# Nanobody mutations against an HK97-gp10 tail component

The target is the bacteriophage HK97-gp10 tail component from Actinomadura madurae, or possibly one domain of it.

Target sequence: MPAGIDRPFRTVRVHVQTKHAATDRTGPEVAADALQNWYDNRVRRGARVTPVGVGERGYGVTDKATYVVIVARVEVFDVHAKFRVSNAVVDVSARTHDQPGVEERAQVDGLAKRVAARLNSFG

Starting nanobody, numbered sequentially along the chain: QVQLVESGGGLVQVGGSLRLSCVVSGSISSNSVMGWYRQAPGKRREMVADIFSNGDTDYAGSVKGRFTISRDNAKKTSYLQMNNVKPEDTGVYYCRLNSYGLYWGQGTQVTVSS

Here is the predicted structure of the unmutated complex.
Amino acid sequence: MPAGIDRPFRTVRVHVQTKHAATDRTGPEVAADALQNWYDNRVRRGARVTPVGVGERGYGVTDKATYVVIVARVEVFDVHAKFRVSNAVVDVSARTHDQPGVEERAQVDGLAKRVAARLNSFG
Amino acid sequence: QVQLVESGGGLVQVGGSLRLSCVVSGSISSNSVMGWYRQAPGKRREMVADIFSNGDTDYAGSVKGRFTISRDNAKKTSYLQMNNVKPEDTGVYYCRLNSYGLYWGQGTQVTVSS
């Protein structure tokens, strides 16, 4: 109940997906291909994908979704930073109901950098 | 119908410079990404550089500081300026466009000789 607590929603998710080696590819190569495919698909679908200096390669995108709740349309925005560290593909995202701006982008990218740093310290 | 035409490949001495060009014919989206990839003998094709429609760039670590990607949106052209080339830069260089679809050029050979 603190004054100035305006908790706009900020659901934060960190999703880590490790990739196993295939017959002709190492785990890191499989992860690199997966990240490449994800980013290629987003660009083709018209998303503005930008580079983010996180991990060995990283990309930022904001997704917008609209769904119907009773008689209202509800818009949500998911701000993503998706990157690779070795054989891990990591997606750090946060959800807001308001149009995200520079501050929201920066917060997600900052968290992604901290996650990447911790992953690297374990290797 | 989108076609990519590369030019500028060839033989270059170690430490030298070379400039590759790629001209896109056809429509490209405002969010397109133009890039250069390369494949050395016996290796997988790898990203060298990408340039986004807003001018942001991304480079493979092995070329950062030596190669520069640029684009001219009016001419639908990307350029790869290769400076201080090394033997490991030898390979076939492919222009790549990610737009309404994913398109590749035919490739141009770059050979770095000592």

All structures and binding outcomes here come from computation rather than measurement.

## Step 1: F52Q+R96N

In terms of predicted binding, F52Q+R96N is a large step backward from the starting design. Binder F52, in CDR2, originally lies against target Y39, V49, T50, P51 and Y59, while R96, in CDR3, forms a salt bridge with target D40. The variant cannot be placed reliably. Losing the aromatic ring, the positive charge or both could be responsible.

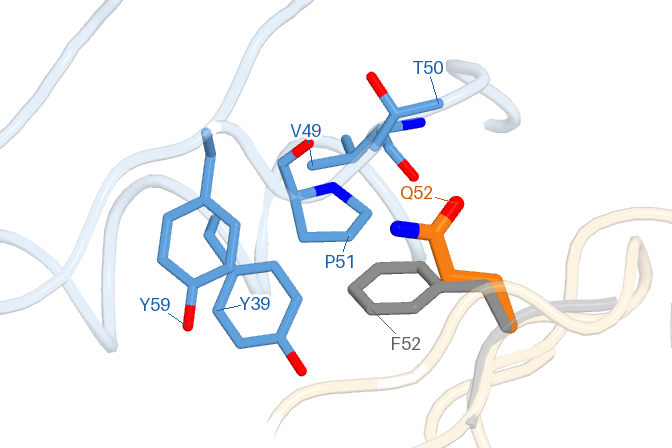
F52Q, overlaid on the earlier pose, near target Y39, V49, T50, P51 and Y59, with the old side chain gray, the new one orange and target residues blue. Only one of the repeated predictions is pictured each time, with dashes for its possible hydrogen bonds; the text follows the consensus of the predictions, so the two can differ.

## Step 2: N31W+S99D

The N31W+S99D variant is predicted to bind far less strongly than the running best, and its position is uncertain. Binder N31, in CDR1, normally hydrogen-bonds to the backbone of target G46, and S99, in CDR3, only grazes target V43 and R44. Tryptophan may crowd the target loop, but the aspartate's contribution cannot be separated.

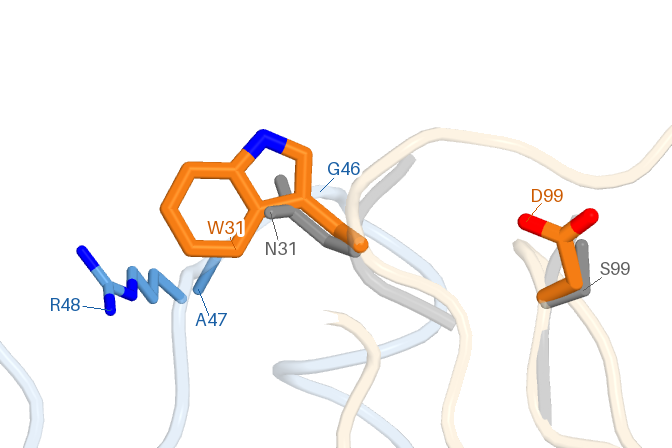
N31W+S99D, overlaid on the earlier pose, with target G46, A47 and R48.

## Step 3: N98R

Relative to the running best, N98R seems to strongly disfavor complex formation in the model. Binder N98, in CDR3, hydrogen-bonds to both the side chain and backbone of target D40 and rests against V43. Arginine yields no dependable binding geometry despite the nearby acid, suggesting that fit matters more here than charge.

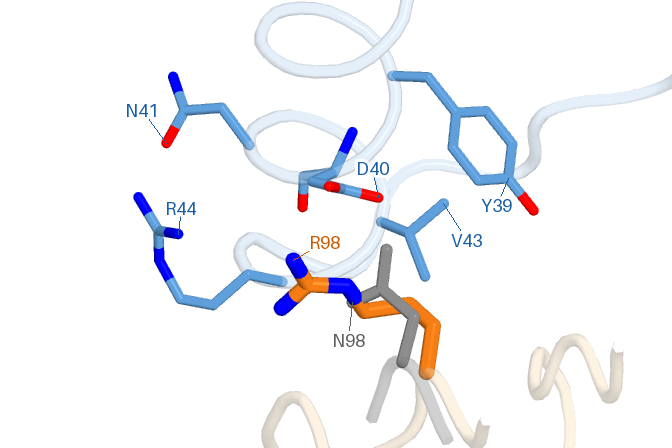
N98R with target Y39, D40, N41, V43 and R44.

## Step 4: F52M+N98Q

Variant F52M+N98Q is predicted to be sharply affinity-lowering, with no clear docking arrangement. Methionine keeps binder position 52 hydrophobic but offers no flat ring to the target patch around P51. Glutamine lengthens the amide that meets target D40. Either change could spoil the fit.

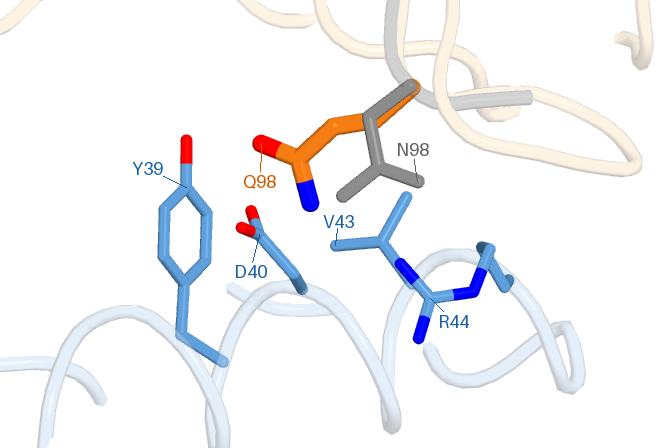
N98Q, overlaid on the earlier pose, with target Y39, D40, V43 and R44.

## Step 5: D56A

Predicted binding after D56A is better than that of the running best. Binder position 56, in CDR2, sits against target P51 both before and after. Alanine plausibly suits this nonpolar ring better than a carboxylate with no charged partner.

Elsewhere, binder N31 gains hydrogen bonds to the backbone of target V43 and A47, and binder S53 gains one to target R48, while binder D50 loses its salt bridge with target R57. D56A is carried forward.

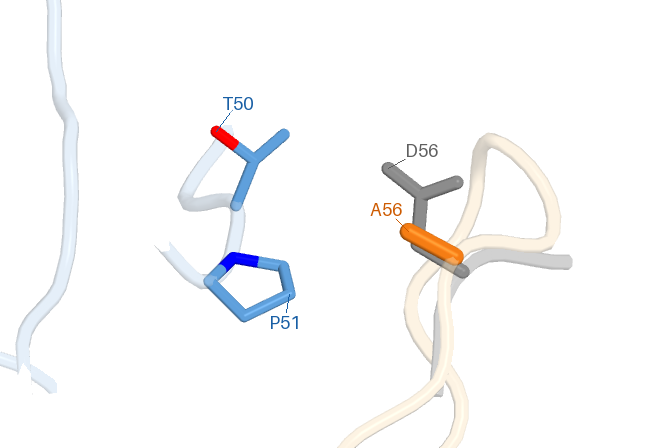
D56A with target T50 and P51.

## Step 6: N31W+G101I

With N31W+G101I, the binder is expected to grip the target much worse, and no trustworthy complex emerges. In the running best, binder N31 hydrogen-bonds to the backbone of target V43, G46 and A47, whereas G101, in CDR3, merely brushes target R44. Both tryptophan variants fare poorly, consistent with a need for a compact polar residue at 31, though each carries a second mutation.

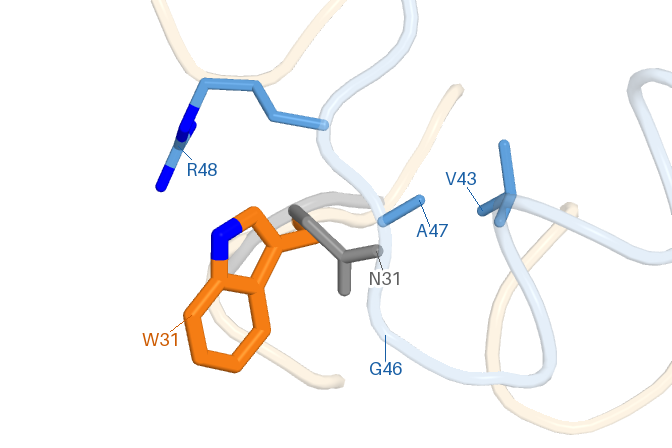
N31W, overlaid on the earlier pose, with target V43, G46, A47 and R48.

## Step 7: N98Q

In terms of modelled binding, N98Q alone falls far behind the running best. Binder N98 hydrogen-bonds to target D40 and nestles against D40 and V43, but the glutamine variant has no well-defined placement. Since the amide is retained, the extra methylene probably puts it out of register.

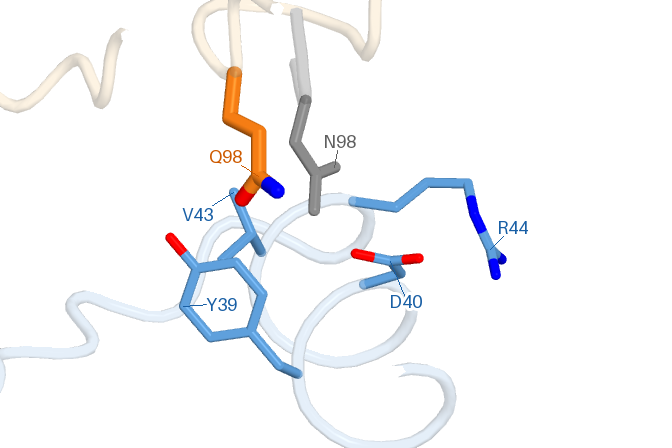
N98Q with target Y39, D40, V43 and R44.

## Step 8: S53F+Y100G

The S53F+Y100G variant is predicted to bind more strongly than the running best. In CDR2, binder position 53 trades a hydrogen bond to target R48 for contact between its new ring and target R48 and T50. Aromatic rings generally sit well against arginine. Binder position 100, in CDR3, only skims target R44 as either residue. The gain cannot be assigned to one mutation, and both are carried forward.

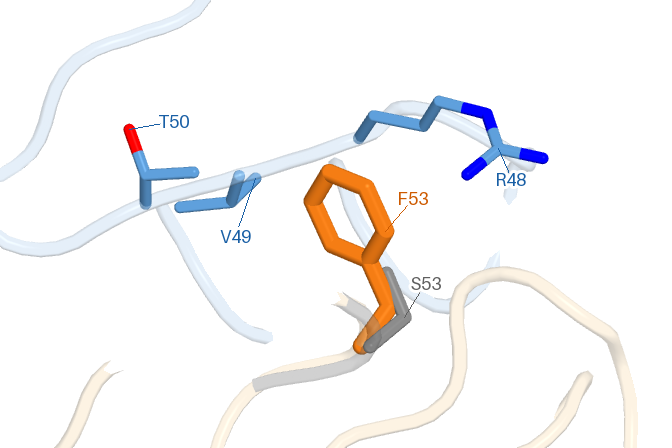
S53F with target R48, V49 and T50.

## Step 9: F53G

Relative to the running best, F53G is computed to disfavor complex formation heavily. Glycine makes no lasting target contact where the ring covered target R48 and T50. Binder S30 also loses its hydrogen bond to target R48, and binder N31 loses its bond to the target V43 backbone and its contact with A47. The ring may therefore help keep CDR1 seated.

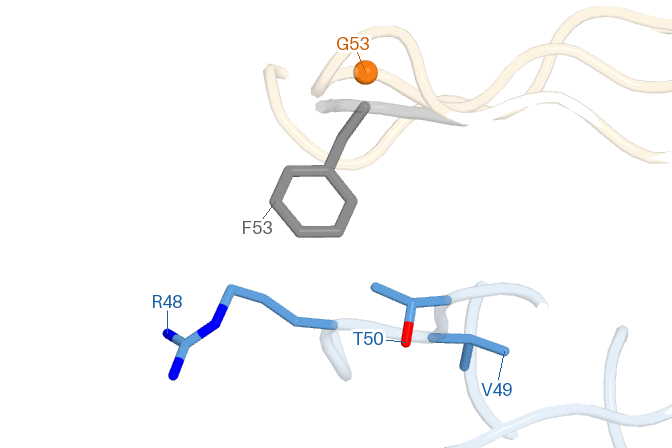
F53G with target R48, V49 and T50.

## Step 10: R96S

Variant R96S is predicted to be strongly affinity-lowering and cannot be docked with confidence. Serine is too short and lacks the charge to replace the salt bridge from binder R96 to target D40. This single mutation suggests that the ion pair is an anchor.

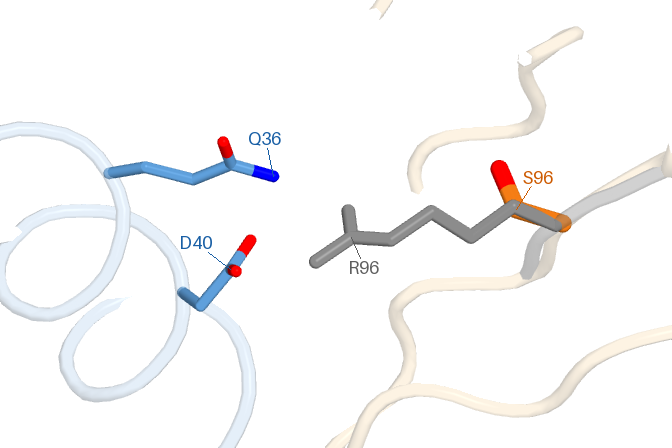
R96S, overlaid on the earlier pose, with target Q36 and D40.

## Step 11: F53P+G100Y

Predicted binding after F53P+G100Y is worse than that of the running best. Proline only grazes target R48 and V49, and the restored tyrosine remains marginal to target R44. Binder N98 gains contact with target D40, but binder S30 and N31 lose their hydrogen bonds to target R48 and V43, respectively, and N31 no longer rests on target G46. The resemblance to step 9 points to the missing aromatic ring, although the mutations are not separated.

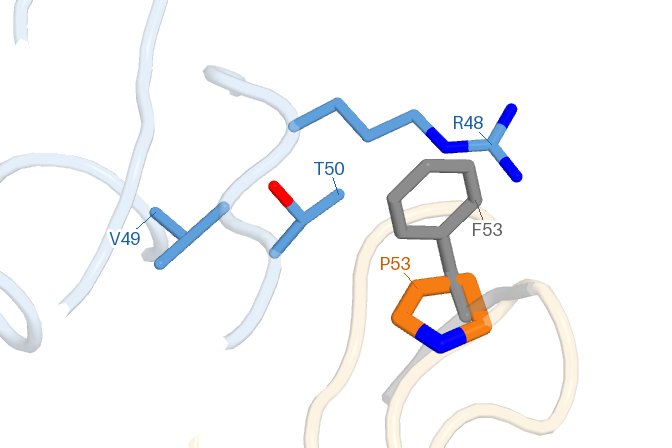
F53P with target R48, V49 and T50.

## Step 12: F52L

With F52L, the modelled binder grips the target far worse. Binder F52 covers target V49, T50, P51 and Y59, whereas the leucine variant finds no reliable position. Hydrophobicity alone appears insufficient. A preference for a broad, flat ring would also fit the glutamine and methionine results.

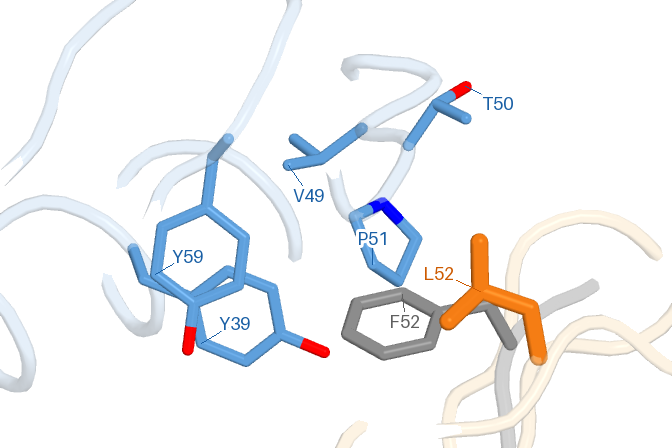
F52L with target Y39, V49, T50, P51 and Y59.

## Step 13: D50S+G100P

In terms of predicted binding, D50S+G100P is a major setback from the running best, leaving the complex unresolved. Binder D50, in CDR2, hydrogen-bonds to target Y39, which serine may be too short to reach. Binder G100 hardly meets target R44, but proline could distort CDR3. The cause remains open.

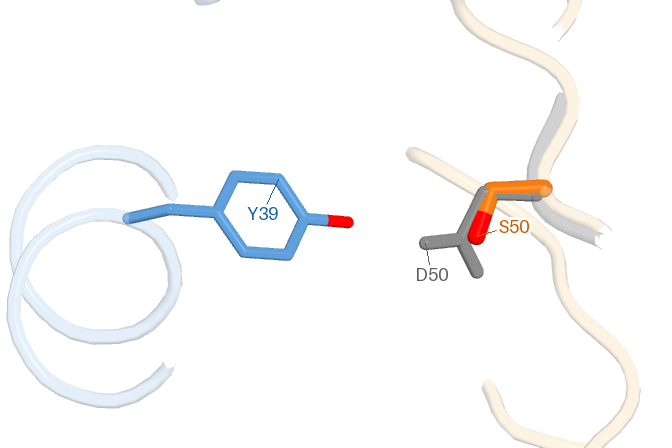
D50S with target Y39.

## Step 14: N98M

The N98M variant is predicted to bind much less strongly than the running best. Methionine lies against target D40, V43 and R44 but gives up the asparagine's hydrogen bond to the D40 backbone. Binder S30 also loses its bond to target R48, and binder N31 loses those to the backbone of target V43 and A47. As with arginine and glutamine, a longer side chain seems to disturb the fit.

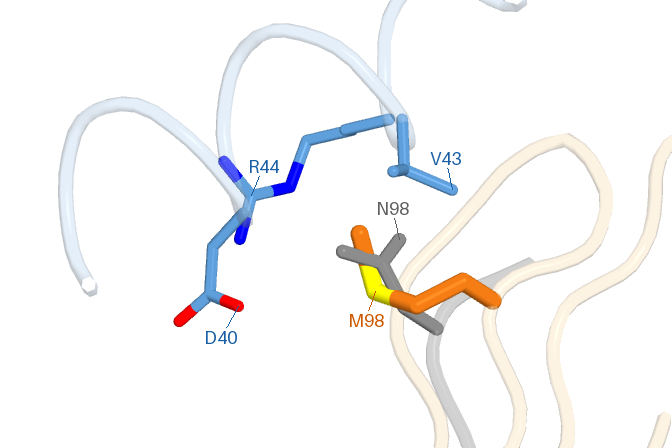
N98M with target D40, V43 and R44.

## Step 15: N31H+N98D

Relative to the running best, N31H+N98D appears in the model to greatly disfavor complex formation, and no convincing arrangement is found. Histidine may not reproduce the bonds from binder N31 to the backbone of target V43, G46 and A47. Aspartate preserves the size of binder N98, but cannot donate a side-chain hydrogen bond and brings negative charge beside target D40. Either could explain the loss.

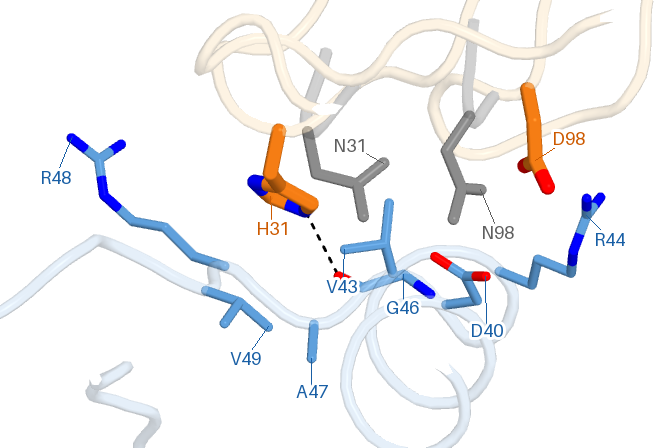
N31H+N98D with target D40, V43, R44, G46, A47, R48 and V49.

## Step 16: F53P+A56Y

Variant F53P+A56Y is computed to be severely affinity-lowering, with an uncertain binding mode. Proline removes the binder ring that meets target R48 and T50, and tyrosine adds bulk where alanine touches target P51. The milder loss in step 11 hints that tyrosine crowds this spot, but those variants also differ at binder position 100.

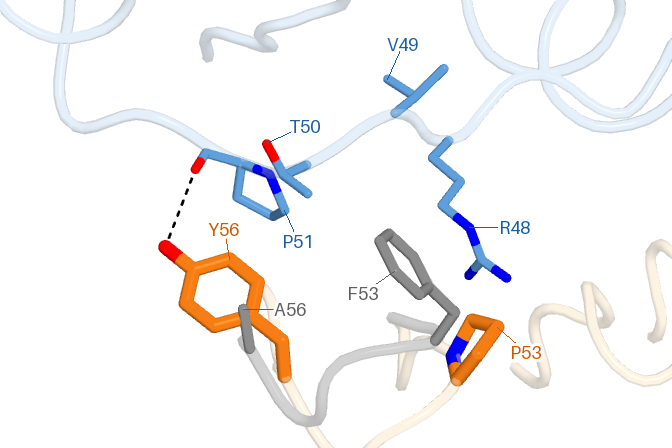
F53P+A56Y with target R48, V49, T50 and P51.

## Step 17: V33A

Predicted binding after V33A is far worse than that of the running best. Binder V33, in CDR1, presses against target V43, whereas alanine only just reaches target Y39 and V43. Trimming the branched side chain probably leaves a hydrophobic gap.

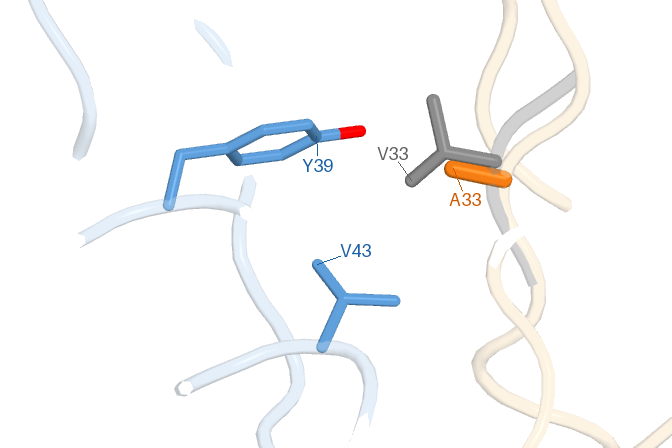
V33A with target Y39 and V43.

## The final design and what the target favors

The best design overall is that of step 8, carrying S53F+D56A+Y100G. It is predicted to bind far better than the starting nanobody, and its modelled interface is moderately confident.

Final sequence: QVQLVESGGGLVQVGGSLRLSCVVSGSISSNSVMGWYRQAPGKRREMVADIFFNGATDYAGSVKGRFTISRDNAKKTSYLQMNNVKPEDTGVYYCRLNSGGLYWGQGTQVTVSS

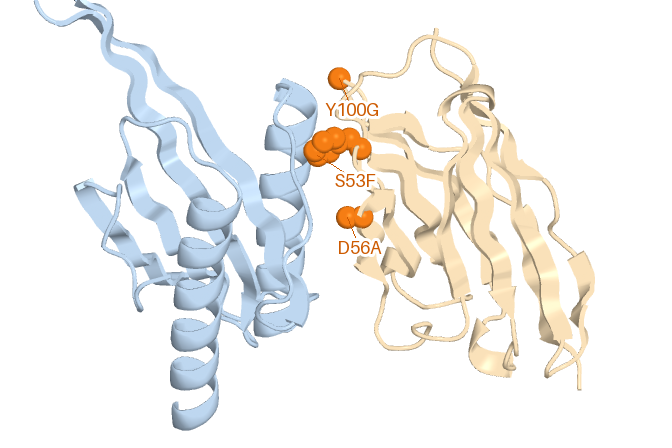
The whole final complex, with the target pale blue, the binder pale orange and side chains that differ from the start as orange spheres.

Along the target helix bearing D40 and V43, the predictions favor arginine at binder position 96 for the salt bridge, asparagine at 98 for a short hydrogen-bonding reach, and valine at 33 for hydrophobic contact. Against the target loop from G46 to P51, they favor phenylalanine at binder positions 52 and 53 and a small nonpolar alanine at 56. Binder N31, which bonds to the target backbone, and D50, which bonds to target Y39, also appear worth keeping, although they are changed only in double mutants.

Other modelled contacts are untested by mutation. Binder S30 hydrogen-bonds to target R48, binder Y37 hydrogen-bonds to target Q36, and binder R44 and D58 form salt bridges with target D33 and R57, respectively.

The predictions argue against longer side chains at binder position 98, removal of the ring at 52 or 53, loss of the charge at 96 and a smaller residue at 33. With less certainty, they also disfavor bulky residues at 31 and 56.